# Reshaping a minibinder against a HicA family toxin

The starting design is a 90-residue minibinder that rests its second and third helices against its target, an addiction module toxin of the HicA family. All structures and binding effects described here are computed, not measured.

Target sequence: MTRQQEILKKLRKAARSAGYTFEFSRSGGNHDIYDLDGVMIVVPRHRDINELTAVSIYKAAETKLGEKWWK

Starting design: DSKLRKLKRKFKEIEEELNLSKEEREFLRDQSDIVIDEYKIGKKEGKIVEAVLAIATQVITVMFASKKGKGGKLRKRIARLILDLLEELQ

Computed backbone of the complex, before any changes:
């Protein structure tokens, strides 16, 4: 399990370092959608996030942040 | 409505048919919940395809990279289901 806050913190920090915007876009029922400089990032609204889900979020950001950027 | 019921049934069939691990089951449930929510929102606002495409891509990518068990067959089954769902949601 990975905390949602850690996922968002990593995304914000890496986006800032790469010069990209990372902004909240909208809410869904059980998820929030963020905009990483034009790439849609879907994040479940849970305190603790399943490890495969966390990896899926990180991989969605690879087109902007680089391969395996979260490691 | 009928698409929503069919979607829920297909996710449940994957959980039962493929004998998924606890972690894989939780992952699929998270994704199916999000897809269901976006389907309901999309009927009102017409944004259903974009969010579903993002989710489908991430599911396929994660399951393709999975090192667990017989990942090839599992990955193909899940990818096919997601592609079928995308066709129905158009």

Along the binder's second helix, Glu23, Glu24 and Phe27 gather around target Leu52, Asp30 hydrogen-bonds to target Thr53, and Glu38 pairs with target Arg26. The third helix runs from Met40, on a target strand, to the target helix bearing Ser56 and Lys59. Each trial modifies the parent sequence, the best design so far, which changes only when a variant comes out ahead.

## S66Y

What does tyrosine do in place of binder Ser66, a loop residue with no steady target contact?

The prediction is essentially unchanged. The ring reaches target Leu52, while binder Glu50 leaves target Met40, possibly an even trade.

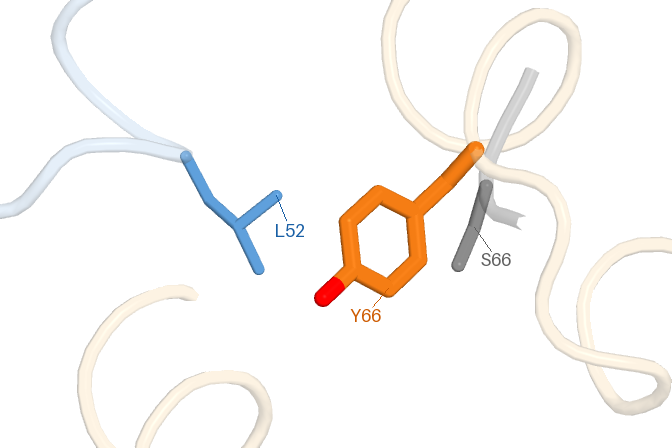
S66Y beside target Leu52, with the old side chain gray, the new one orange and the target blue. These views use one predicted model apiece and draw its polar contacts as dashes; some don't hold up in repeat predictions, and the text doesn't count them.

## E24L

Binder Glu24 lies against target Leu52, so how does leucine fare there?

The two come out about level. Leucine keeps that contact, and its greater hydrophobicity brings no evident benefit.

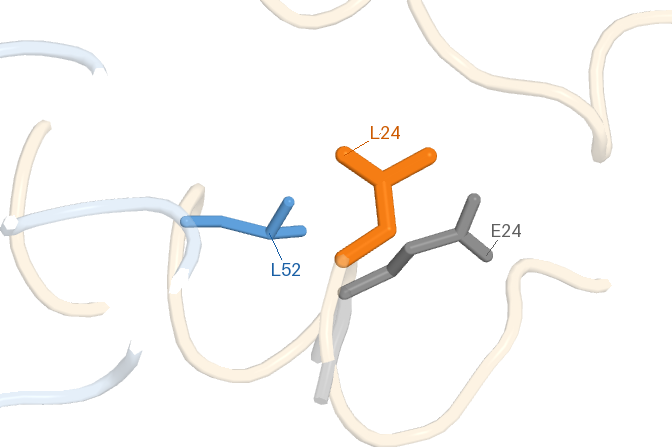
E24L beside target Leu52.

## F27N

What if binder Phe27, which covers target Leu52, Thr53 and Ser56, becomes asparagine?

The calculation disfavors it. Asn27 touches Leu52 and hydrogen-bonds to Thr53, but a small amide probably cannot replace the ring's broad packing.

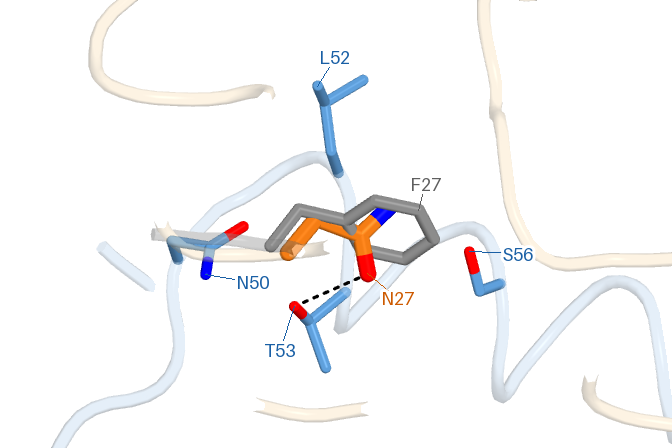
F27N with target Leu52, Thr53 and Ser56.

## A51Y

Ala51, in the binder's third helix, only grazes target Arg26 and Met40. What does tyrosine change?

It comes out ahead in the prediction and joins the parent sequence. Tyr51 lies against Arg26, plausibly because an aromatic face suits arginine's flat guanidinium group. Binder Ile55 and Gln58 also gain contacts with target Val42.

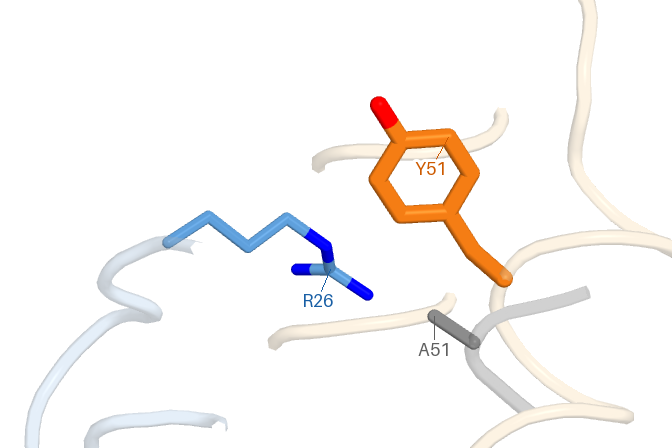
A51Y beside target Arg26, with the old binder laid onto the new pose.

## Y51D

How does aspartate compare with binder Tyr51 as a partner for target Arg26?

It falls behind in the prediction, despite forming a salt bridge with Arg26 and touching target Met40. The recently gained Val42 contacts disappear, suggesting that bulk seats this helix better than charge does.

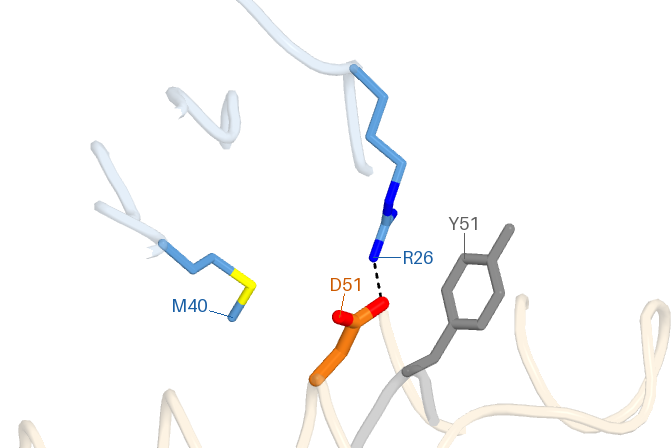
Y51D with target Arg26 and Met40.

## F27E

What happens when binder Phe27, now resting on target Leu52 and Thr53, becomes glutamate?

This replacement is strongly disfavored by the calculation. Glu27 finds no lasting partner, and binder Asp30 loses hydrogen bonds to target Asn50 and Thr53. A carboxylate seems poorly suited to covering the leucine.

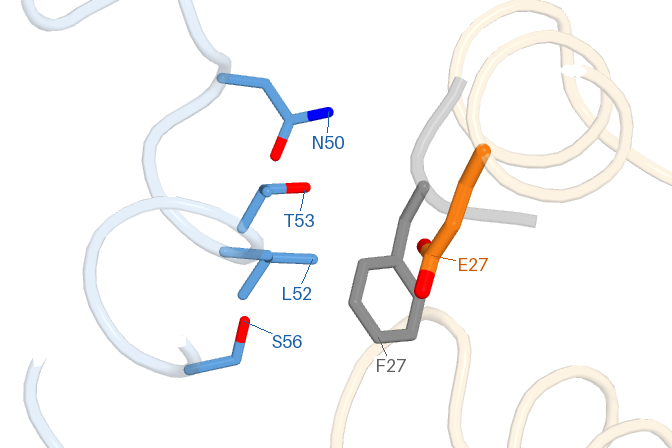
F27E with target Asn50, Leu52 and Thr53.

## F27L

And if binder Phe27 yields its place on target Leu52 and Thr53 to leucine?

The variant comes out behind. Leu27 reaches only Leu52, and nearby binder Asp30 loses its hydrogen bonds to the target. Hydrophobicity alone appears insufficient without the ring's size and shape.

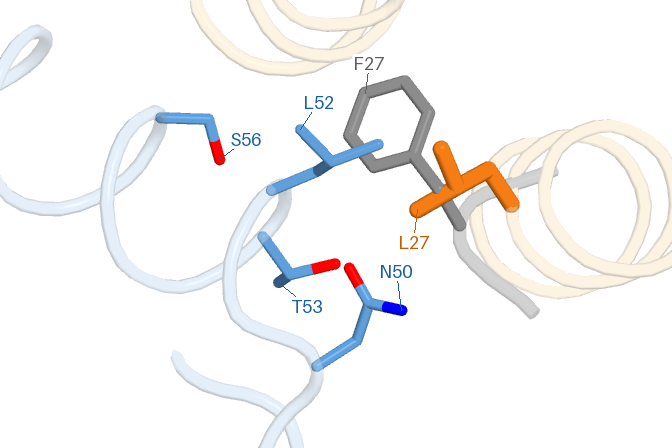
F27L with target Leu52, Thr53 and Ser56.

## D30N/E38R

Binder Asp30 hydrogen-bonds to target His46, Asn50 and Thr53, while binder Glu38 engages target Arg26 and His31. What follows from neutralizing the first and reversing the second's charge?

The pair lands far behind in the prediction, with no reliable placement on the target. Repulsion between Arg38 and Arg26 is plausible, though this trial cannot separate the replacements.

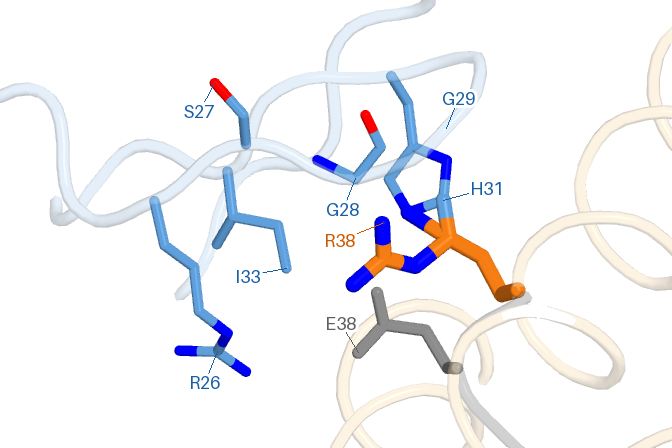
E38R with target Arg26, His31 and Ile33.

## A54P

Binder Ala54 just brushes target Met40. How does proline behave at this third-helix position?

It is favored by the calculation and carried forward. Pro54 settles against Met40, and binder Val62, Ala65 and Arg75 gain contacts along the target helix. Proline often strains helices, but here its compact ring may fill a small hydrophobic gap.

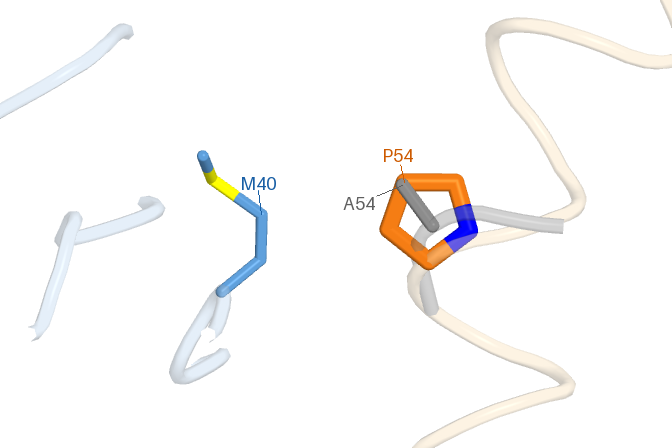
A54P beside target Met40.

## E38K

What if the only replacement is lysine for binder Glu38, the partner of target Arg26 and His31?

The calculation heavily disfavors it and again yields no trustworthy pose. With the charge reversal now isolated, the likely cause is a salt bridge exchanged for repulsion.

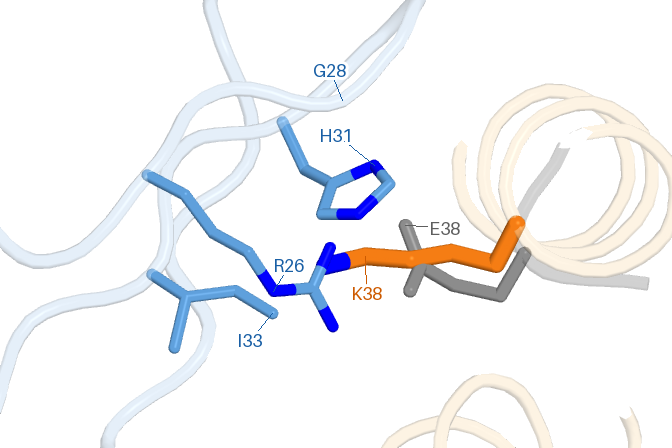
E38K laid onto the earlier pose, with target Arg26, His31 and Ile33.

## D30E/R75N

Binder Asp30 now hydrogen-bonds to target His46, and Arg75, in the binder's fourth helix, to target Leu52 and Ser56. What comes of lengthening one and shortening the other?

Together they come out ahead, and both enter the parent sequence. Glu30 lies against target Pro44 and Thr53, hydrogen-bonding to the latter, while Asn75 makes no steady contact. Binder Glu26 and Ser66 gain hydrogen bonds to target Asn50 and Lys59, respectively. Glutamate's reach may help, but neither replacement is tested alone.

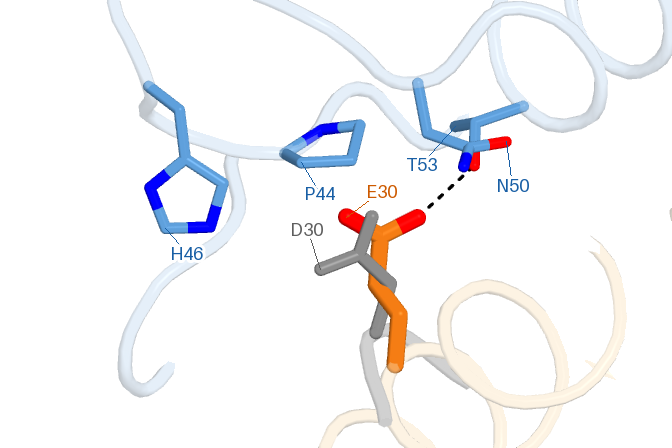
D30E with target Pro44, His46 and Thr53.

## E23D

Binder Glu23 touches target Asn50 and Leu52 and bonds to the backbone of target Glu51. Does shortening it matter?

The prediction hardly moves. Asp23 retains only the Leu52 contact, so the others probably contribute little.

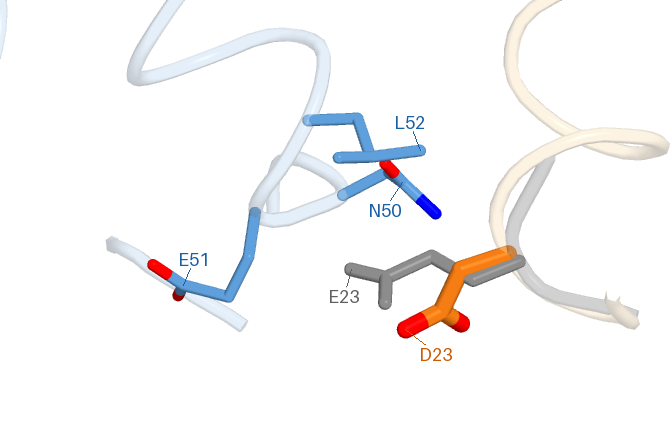
E23D with target Asn50, Glu51 and Leu52.

## S66Y on the current parent sequence

With binder Ser66 now hydrogen-bonded to target Lys59, how does tyrosine fare?

This time it is disfavored. Tyr66 again meets target Leu52, but the Lys59 bond goes, as does the bond from binder Glu26 to target Asn50. The same replacement apparently costs more once serine has a partner.

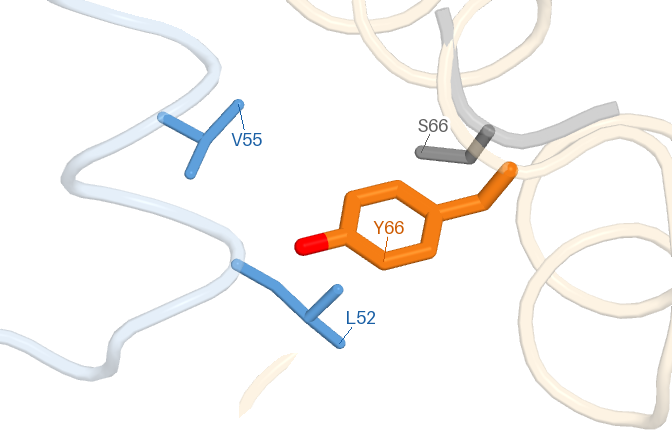
S66Y with target Leu52 and Val55, the old binder laid onto the new pose.

## Q31M

Gln31, in the binder's second helix, has no consistent target contact. What does methionine do there?

It comes out behind in the prediction. Met31 merely skims target Thr53, and the mixed gains and losses elsewhere offer no clear explanation.

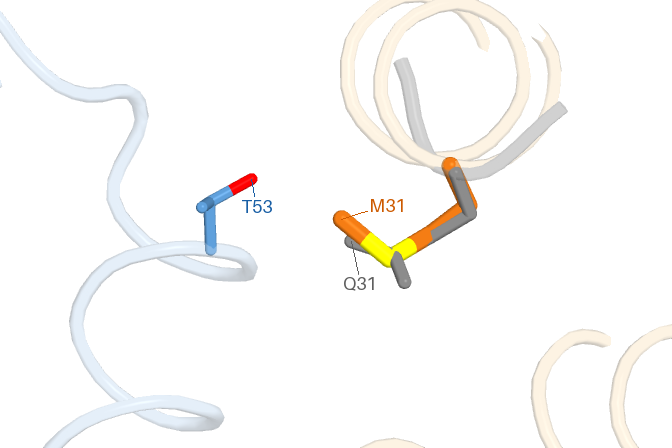
Q31M beside target Thr53.

## E23V/T61G

Binder Glu23 contacts target Asn50, Glu51 and Leu52, while binder Thr61 grazes target Lys59, Ala60 and Thr63. What if they become valine and glycine?

The calculation shows no real preference. Val23 still touches Leu52 and bonds to Asn50 through its backbone, and Gly61 brushes Lys59. Neither original side chain seems essential, although opposing effects could cancel.

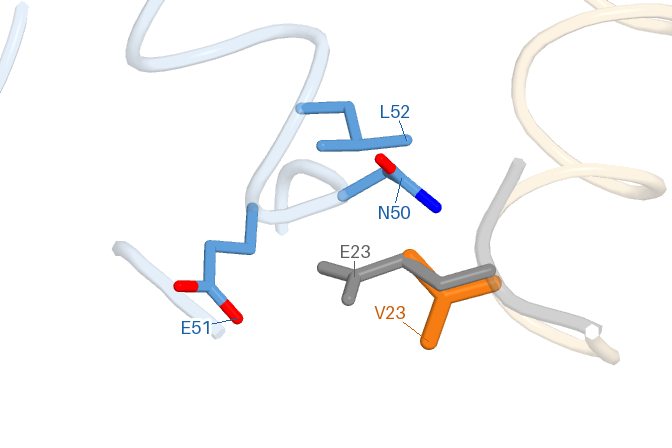
E23V with target Asn50, Glu51 and Leu52.

## E23F/E30D/Q58A

Binder Glu23 sits by target Leu52, Glu30 on target Pro44 and Thr53, and Gln58 on target Val42 and Ala60. How does replacing all three turn out?

The variant is strongly disfavored. Phe23 keeps Leu52, Asp30 bonds to target Asn50 and Thr53 but leaves Pro44, and Ala58 loses contact. Removing glutamine's hydrogen bond to the Val42 backbone may contribute, but its share is unknown.

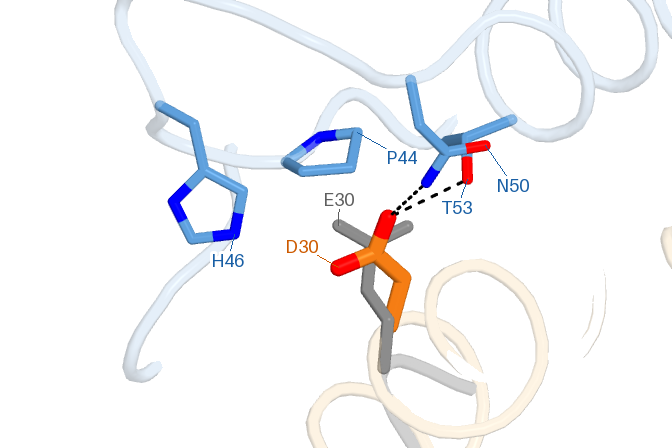
E30D with target Pro44, Asn50 and Thr53.

## F27Q/E38M/P54M

What results from changing binder Phe27, Glu38 and Pro54 together, whose respective target partners include Leu52, Arg26 and Met40?

The design comes out far behind, and its pose shifts. Gln27 touches target Asn50 and Leu52, Met38 meets target Ile33 and Val42, and Met54 meets target Met40 and Val42. This packing probably cannot repay the combined loss of ring and salt bridge.

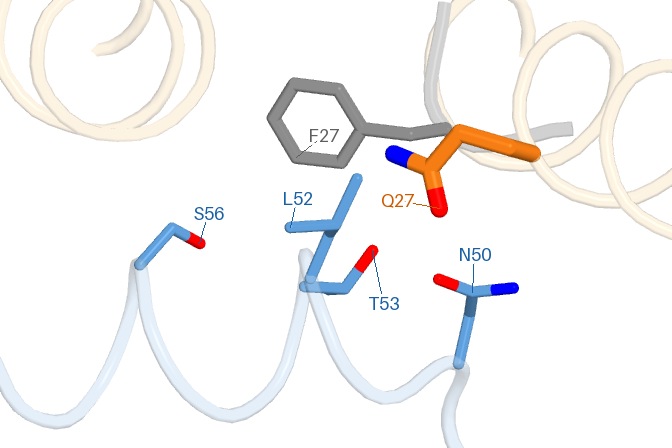
F27Q with target Asn50, Leu52 and Thr53.

## I34W/D37H/I41E

Along the binder's second helix, Ile34 touches target His31 and Val42, Asp37 target Gly29, and Ile41 target Gly28. What do tryptophan, histidine and glutamate do here?

The combination is favored by the calculation and kept. Trp34 extends the old contacts to target Pro44 and Thr53. His37 lies on Gly28, Gly29 and His31 and bonds to the Gly29 backbone, while Glu41 has no steady partner. Broader coverage by the rings is a plausible reason, though no single replacement can be credited.

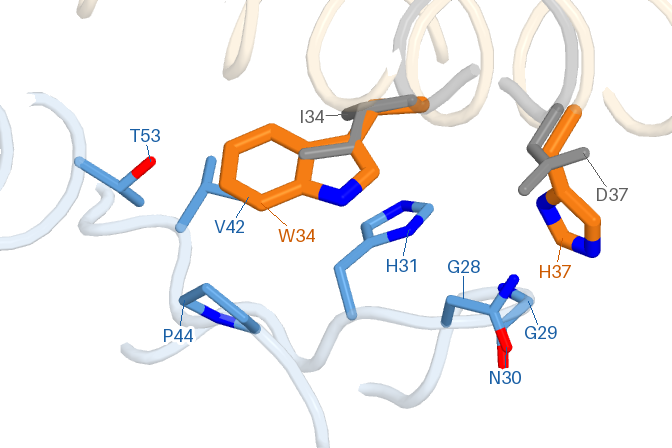
I34W/D37H with target Gly28, Gly29, His31, Val42, Pro44 and Thr53.

## The final design and what the target wants

The best design carries D30E/I34W/D37H/I41E/A51Y/A54P/R75N. It comes out far ahead of the start in the prediction, with a confidently modelled interface.

Final design: DSKLRKLKRKFKEIEEELNLSKEEREFLREQSDWVIHEYKEGKKEGKIVEYVLPIATQVITVMFASKKGKGGKLNKRIARLILDLLEELQ

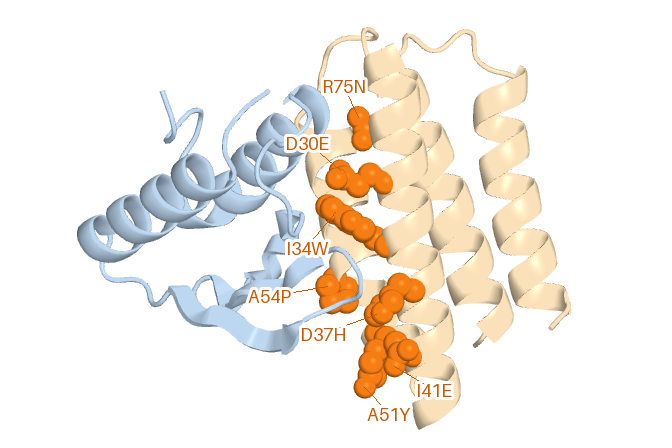
The final complex, with the target pale blue, the binder pale orange and side chains that differ from the start as orange spheres.

The predictions favor two anchors on the binder's second helix: an aromatic ring at position 27 over target Leu52 and Thr53, and glutamate at 38 facing target Arg26 and His31. On the third helix, they favor tyrosine at 51 against target Arg26 and proline at 54 against target Met40.

Evidence from combined replacements, which is less certain, supports binder Glu30 and Trp34 near target Pro44, binder His37 on the target's glycine-rich loop, and binder Gln58 bonded to the backbone of target Val42. Binder positions 23 and 24 appear tolerant.

The calculations argue against a positive charge at binder position 38, smaller or polar residues at 27, aspartate at 51, methionine at 31, and tyrosine at 66 once serine there has a hydrogen-bond partner.